Designing a minibinder against an HNH endonuclease

A tyrosine, offering both an aromatic face and a hydroxyl group, stands out on a helix of the target, an HNH endonuclease from Enterobacterales (possibly one domain of it). Around it lie a glutamate, a lysine and several hydrophobic side chains.

Target sequence: MATKYSLQKKNCVLNKTNGRCAYCGAVLSNDSFTIDHVIPKHHGGNNAIENLLASCRMCNTAKGTKTIEQWRRFYAVKKVTGAAIFGQEQVDYLYTKGLFPALGANESFRFYFQTLGDQS

Starting 72-residue binder: SLKERVFKTIKKIAKEEDFPGAAELIRELVSSPFSPEEAKRALEKAYPPERKPPPLRVLIGLLLWLIRINRR

Folding the sequences together gives this model.
């Protein structure tokens, strides 16, 4: 099965975030974006458009198997450091110890899709 | 400044997690001619392997970050 979603469904997902990556906001090509799940299928997520996000290859690869919350915190630290110096375990330590403000990492950081209000 | 905030964080972790002398050692390693990998190994050798891995790995990350800032 080479394609899981119809072209119409893919375009609808892309349009949810205005033709842009749900995470970084970069403009996407109709031919070269990935589809991510908000809620993974084994946690009750489905393939409905409401549970799908369009992503660029870079964000998809960098997010890997992280949940959106793990990825959000990881990304907030990476924005401050300029590179992926800390792994998820170290980011989690920094978060749970309340150290994001001391390092200048924005605990309230939101991905592009979270700023649009259409999912609130 | 960013460097000062990072050192303040290192001091807090060193005190709370019992890494005596870590802030002073990291300051010395950042100013040294050591490569980032040599600096990492020196910090690792200063503490027994039984120490809590996440705090030590955070200190290593802060060291590596300071080296990047200082050597640009």
């Amino acid at each position: 099965m080479a394609t899981k979603y119809s072209l119409q469904k893919k375009n609808c997902v892309l349009n949810k975030t205005n033709g842009r990556c749900a995470y970084c906001g970069a403009v996407l090509s109709n031919d070269s974006f990935t589809i991510d799940h908000v809620i993974p299928k084994h946690h009750g997520g489905n393939n409905a458009i409401e549970n799908l996000l369009a992503s660029c290859r870079m964000c998809n690869t960098a997010k890997g198997t992280k949940t959106i919350e793990q990825w959000r915190r990881f990304y907030a630290v990476k924005k401050v450091t300029g590179a992926a110096i800390f792994g998820q375990e170290q980011v989690d330590y920094l978060y749970t110890k309340g150290l994001f403000p001391a390092l200048g990492a924005n605990e309230s950081f939101r991905f592009y899709f979270q700023t649009l209000g259409d999912q609130s | 400044s960013l460097k000062e905030r990072v050192f303040k964080t290192i001091k807090k972790i060193a005190k709370e997690e019992d890494f005596p002398g870590a802030a002073e050692l990291i300051r010395e390693l950042v100013s040294s001619p050591f490569s980032p990998e040599e600096a990492k190994r020196a910090l690792e050798k200063a503490y027994p392997p039984e120490r809590k891995p996440p705090p030590l790995r955070v200190l290593i990350g802060l060291l590596l970050w300071l080296i990047r800032i200082n050597r640009r």

Every structure and outcome here is computed, and none comes from measurement. Each trial edits the template, meaning the best binder so far, and is compared with it. The first template is the starting binder, which cannot be placed reliably on the target.

What does Thr9Asn + Val58Met + Arg68His do? The first edit lies in binder helix 1 and the others in helix 4, with no known contacts yet. The set is predicted to be harmful. This variant also lacks a reliable placement, so contacts offer no explanation.

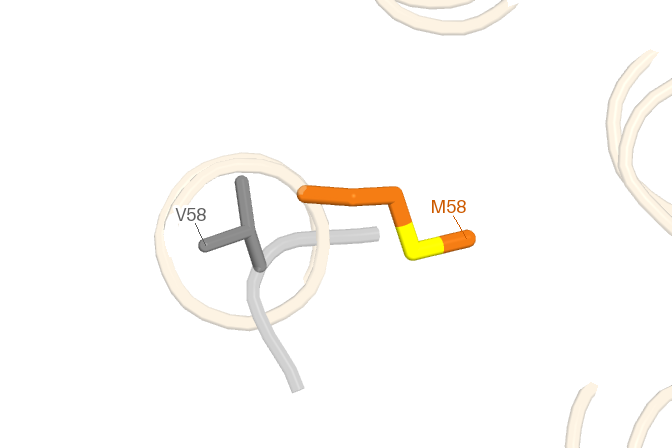
Val58Met, with the old binder laid onto the new pose, the old side chain gray and the new orange; target residues, blue in close-ups, are too distant to appear. In every panel, a dashed line is a polar contact in that particular model; the text goes by what most predictions agree on, which may be fewer bonds.

How does Leu62Val, a shorter side chain in helix 4, fare? The leucine has no assignable partner at this stage. The edit is predicted to be deleterious, and the binding position stays uncertain. Valine's lower helix propensity may contribute.

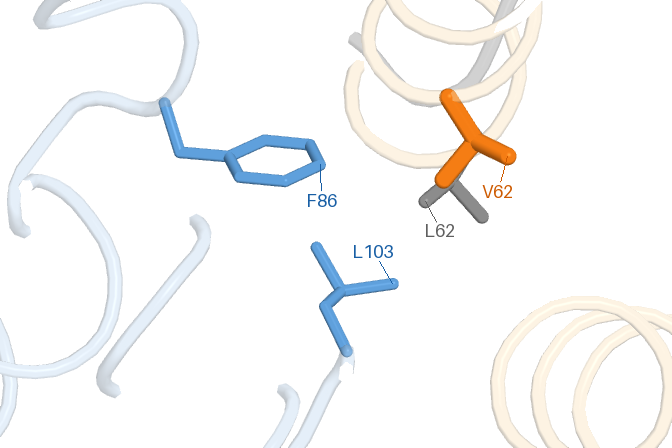
Leu62Val beside target Phe86 and Leu103.

What follows from Leu2Arg + Lys3Met + Thr9Ala? These helix 1 residues have no established contacts. The combination is predicted to be helpful and becomes the template. The binder now takes a defined position, with Arg2 grazing target Val80, Ala9 brushing target Leu99 and Ala102, and Met3 making no lasting contact. A small, helix-favoring alanine may let the helix settle closer, but no edit can be credited individually.

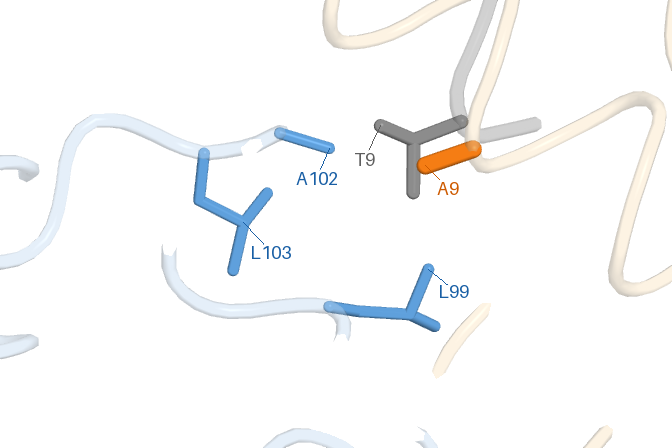
Thr9Ala with target Leu99, Ala102 and Leu103.

What about an aromatic ring, Leu62Phe? In the new template, this leucine rests against target Phe86. The edit is predicted to be very harmful, and the binder's placement becomes unreliable again. Since valine also did worse, the position seems to need leucine's particular size and shape.

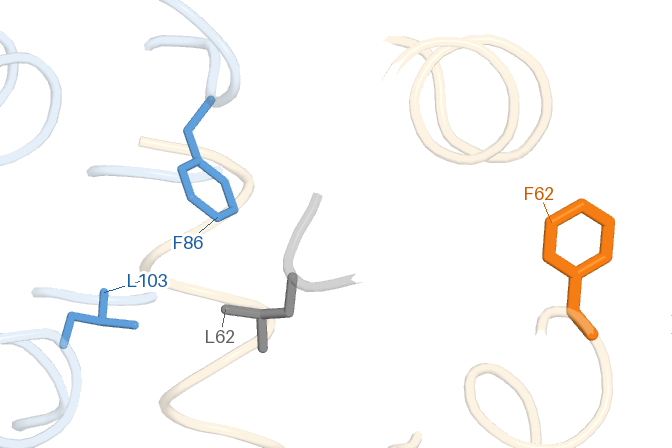
Leu62Phe, laid onto the earlier pose, with target Phe86 and Leu103.

How does the binder respond to Arg5Tyr + Pro54Gly + Arg68Gln? Arg5 lies against target Ala102 and hydrogen-bonds to its backbone, Pro54 skims target Glu89 and Tyr93, and Arg68 leans on target Ile85. Together the edits are predicted to be strongly deleterious, leaving no dependable pose. Losing two arginines or loosening helix 4 with glycine could be responsible.

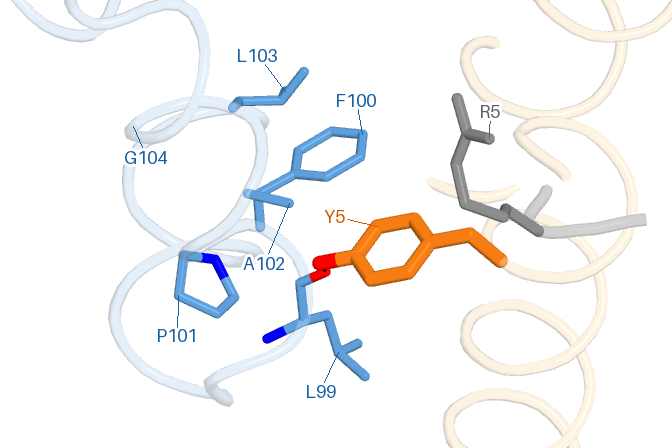
Arg5Tyr with target residues Leu99 through Gly104.

Does Pro55Met change anything? This helix 4 proline sits against target Tyr93. Replacing it is predicted to be highly harmful. No new contacts can be trusted, but proline's compact, rigid ring may shape the start of the helix in a way that flexible methionine cannot.

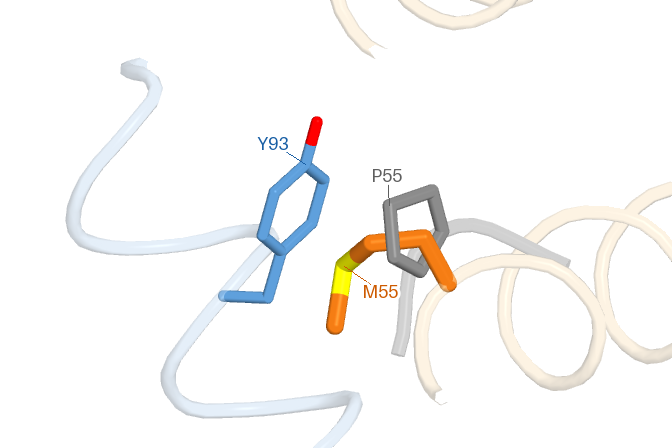
Pro55Met beside target Tyr93.

What happens with the smaller ring of Trp65Phe? From helix 4, the tryptophan covers target Val80, Thr81, Ile85 and Leu103. Predicted to be beneficial, the edit is carried forward. Phenylalanine keeps these partners except Ile85. Binder Arg5 shifts its backbone hydrogen bond from target Ala102 to Pro101, and binder Pro55 eases off target Tyr93. The smaller ring may fit this largely nonpolar patch more comfortably, even while touching less.

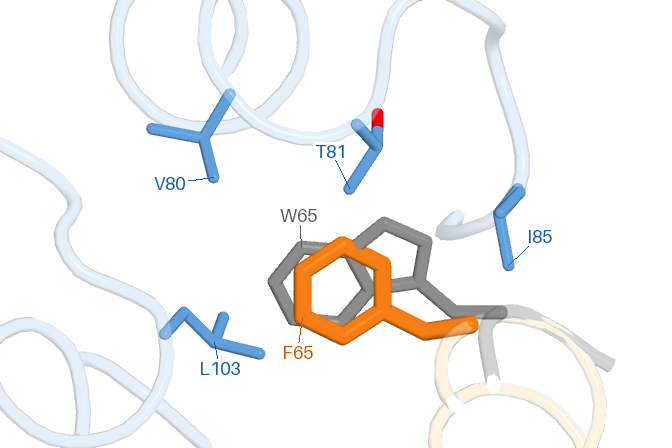
Trp65Phe among target Val80, Thr81, Ile85 and Leu103.

What is the effect of Pro54Leu, early in helix 4? The proline now only brushes target Gln90. This edit is predicted to be helpful and joins the template. Leucine lies against target Glu89, Gln90 and Tyr93, probably because its longer side chain can bury surface that proline could not reach.

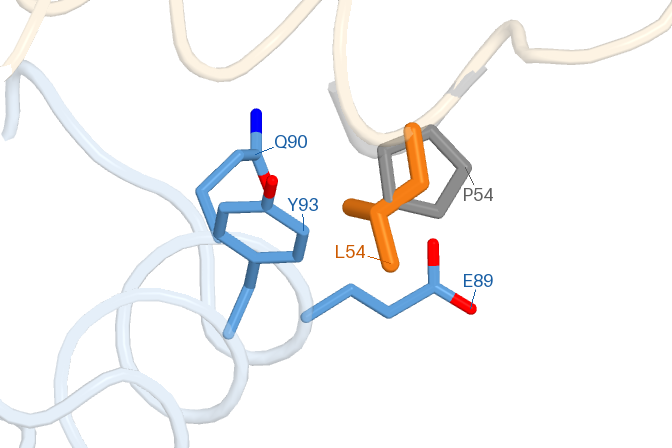
Pro54Leu with target Glu89, Gln90 and Tyr93.

How does Lys12Arg + Leu25Lys + Phe34Leu + Arg72Gln compare? Lys12 in helix 1 lightly touches target Lys97 and Leu99, while Leu25 in helix 2 and the two loop residues have no regular target partner. The set is predicted to be beneficial, and all four edits are kept. Arg12 hydrogen-bonds to the backbone of target Lys97 and rests on Leu99, and binder Phe65 meets target Val80 more consistently. Arginine's reach and hydrogen-bond donors offer a plausible reason, though the other edits may contribute.

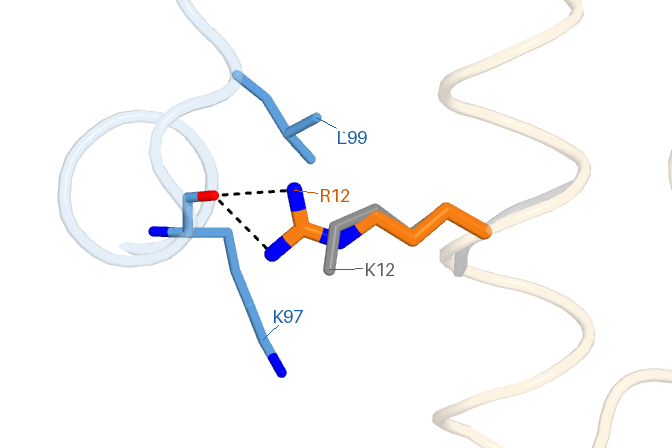
Lys12Arg with target Lys97 and Leu99.

What if Phe65Gly removes a side chain altogether? The ring contacts target Val80, Thr81 and Leu103. Its removal is predicted to be severely deleterious. Glycine merely grazes target Ile85, and binder Arg5 loses its packing against target Ala102. The edit probably leaves a hydrophobic gap and may also destabilize the helix.

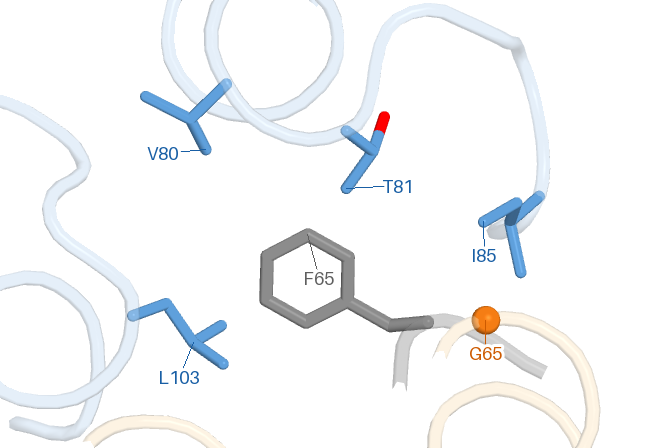
Phe65Gly with target Val80, Thr81, Ile85 and Leu103.

Does Ile60Val matter? Although in helix 4, this isoleucine has no persistent target contact. The edit is predicted to be neutral, so the template stands. Valine has no such contact either, which may explain the tolerance.

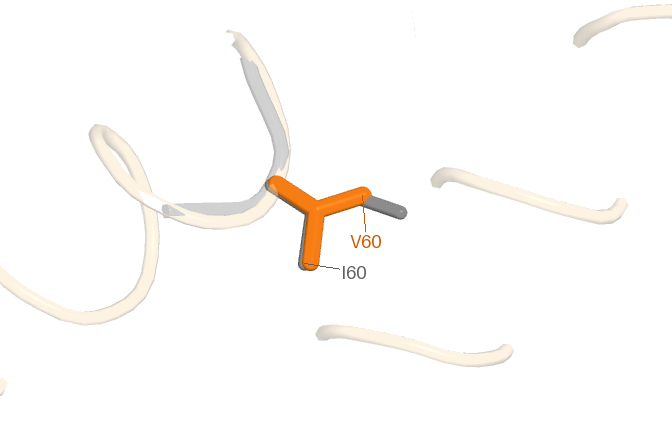
Ile60Val, with no target residue near enough to draw.

What comes of Arg2Leu + Pro55Arg + Arg57Ile + Phe65Trp? Arg2 skims target Val80, Ala102 and Leu103, and Pro55 skims target Tyr93. Arg57 in helix 4 forms a salt bridge with target Glu89 and lies along Gln90, while Phe65 occupies its nonpolar patch. The combination is predicted to be very harmful. Leu2 makes only glancing contacts, Arg55 presses on target Tyr93, and Trp65 regains target Ile85. Ile57 keeps target Gln90 but loses the salt bridge, and binder Glu17 stops packing against target Tyr93. The lost charge pair and the return of tryptophan are likely causes, though this trial cannot separate them.

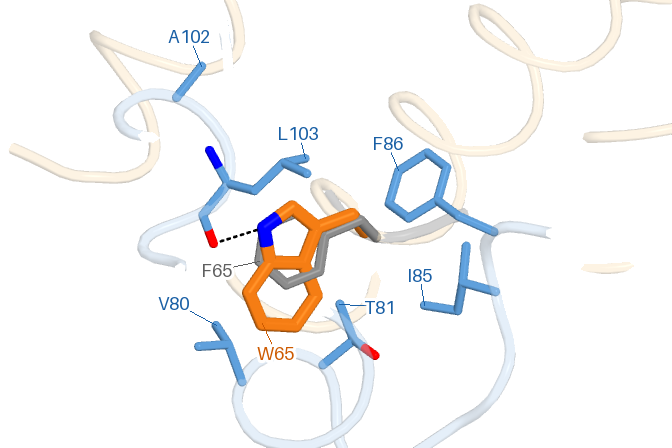
Phe65Trp with target Val80, Thr81, Ile85, Phe86, Ala102 and Leu103.

How does the loop edit Phe19Ile turn out? The phenylalanine does not steadily engage the target. The swap is predicted to be harmless but is not adopted. Isoleucine also stays out of the interface, suggesting that the ring is dispensable here.

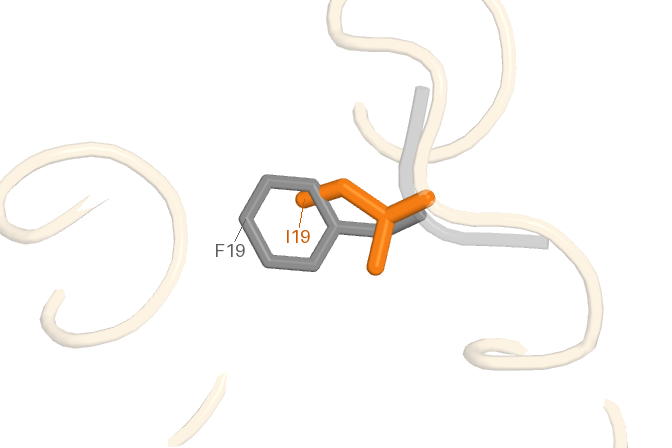
Phe19Ile, with no target residue within drawing range.

What does Lys15Arg do in helix 1? The lysine has no regular partner on the target. This exchange is predicted to be neutral, and lysine stays. Arginine preserves the charge and finds no partner either, unlike at position 12, so its value seems to depend on location.

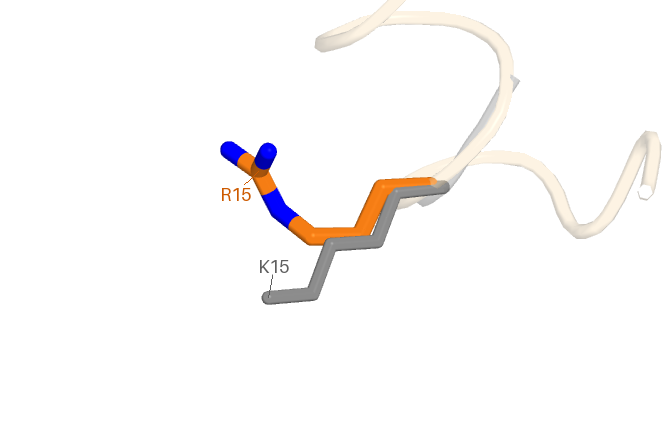
Lys15Arg, with no target residue close enough to show.

How does Glu16Asn fare next door? The glutamate forms a salt bridge with target Lys97. The edit is predicted to be deleterious. Asparagine makes no lasting contact, and binder Glu17 loses its own salt bridge to that lysine. A shorter, uncharged side chain probably cannot hold the lysine where both glutamates reached it.

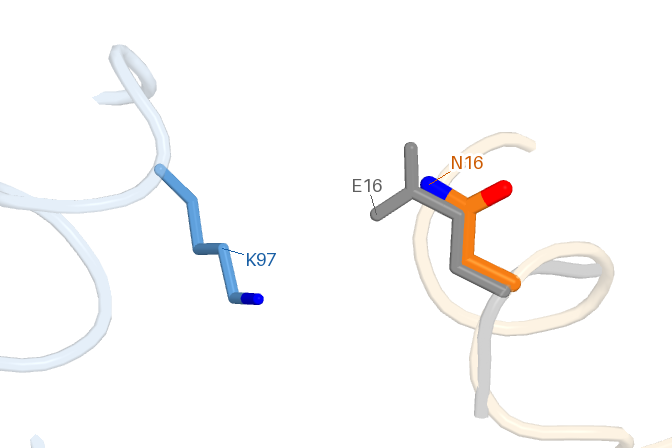
Glu16Asn beside target Lys97.

What results from Arg2Ala + Arg5Val + Ala9Leu + Arg68Met? Arg2 and Ala9 touch the target lightly around Ala102, Arg5 rests on that residue, and Arg68 now hydrogen-bonds to the backbone of target Thr81. These edits are predicted to be strongly harmful. Ala2 and Val5 lose contact, Leu9 presses on target Leu99 and Leu103, and Met68 trades the hydrogen bond for packing on target Ile85. Binder Pro55 settles on target Tyr93, but Arg12 and Glu16 lose their bonds to target Lys97, and Val58 leaves target Leu94. Added hydrophobic contact may have shifted the binder away from its polar partners.

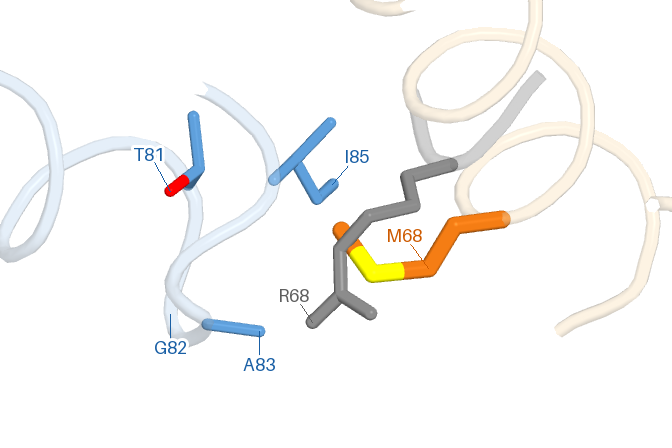
Arg68Met with target Thr81, Gly82, Ala83 and Ile85.

What does Arg5Gln do on its own? The arginine lies against target Ala102. The edit is predicted to be neutral and is not retained. Glutamine keeps that contact, while binder Arg2 gains hydrogen bonds to the target backbone at Pro101 and Ala102 and packs against Leu103. Binder Phe65 slips off target Val80, so gains and losses may cancel.

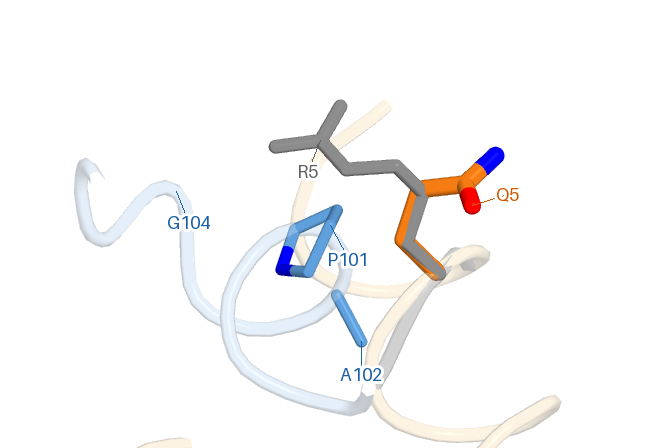
Arg5Gln with target Pro101, Ala102 and Gly104.

The best design overall carries Leu2Arg + Lys3Met + Thr9Ala + Lys12Arg + Leu25Lys + Phe34Leu + Pro54Leu + Trp65Phe + Arg72Gln. It is predicted to be far better than the start, with a confidently modelled interface.

Final sequence: SRMERVFKAIKRIAKEEDFPGAAEKIRELVSSPLSPEEAKRALEKAYPPERKPLPLRVLIGLLLFLIRINRQ

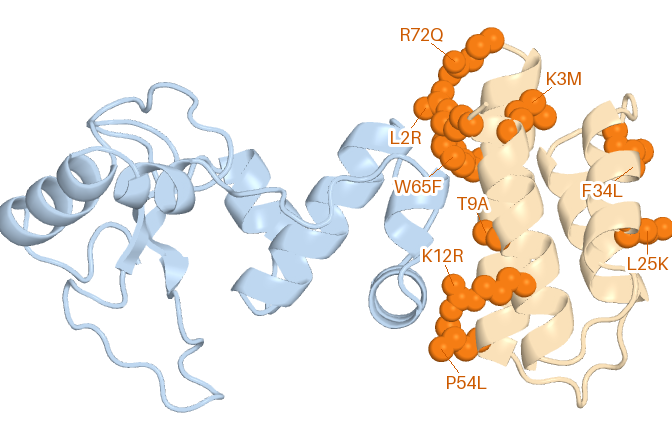
The final complex, with the target pale blue, the binder pale orange and side chains that differ from the start as orange spheres.

The predictions favor a binder that meets this target with helices 1 and 4. Helix 4 supplies fitted hydrophobic side chains: Leu54 and Val58 around target Tyr93, Leu62 on target Phe86, and Phe65 on target Val80, Thr81 and Leu103. Its Arg57 pairs with target Glu89, and Arg68 reaches the backbone of target Thr81. On helix 1, Ile13 covers target Tyr93 and Leu99, Glu17 hydrogen-bonds to that tyrosine, and Arg12, Glu16 and Glu17 hold target Lys97 through its backbone and charge. Position 5 accepts arginine or glutamine against target Ala102.

The predictions argue against valine or phenylalanine at binder position 62, glycine or tryptophan at 65, methionine in place of Pro55, and losing the acid at 16. Less certainly, because those edits came in groups, they also disfavor trading interface arginines for hydrophobic residues.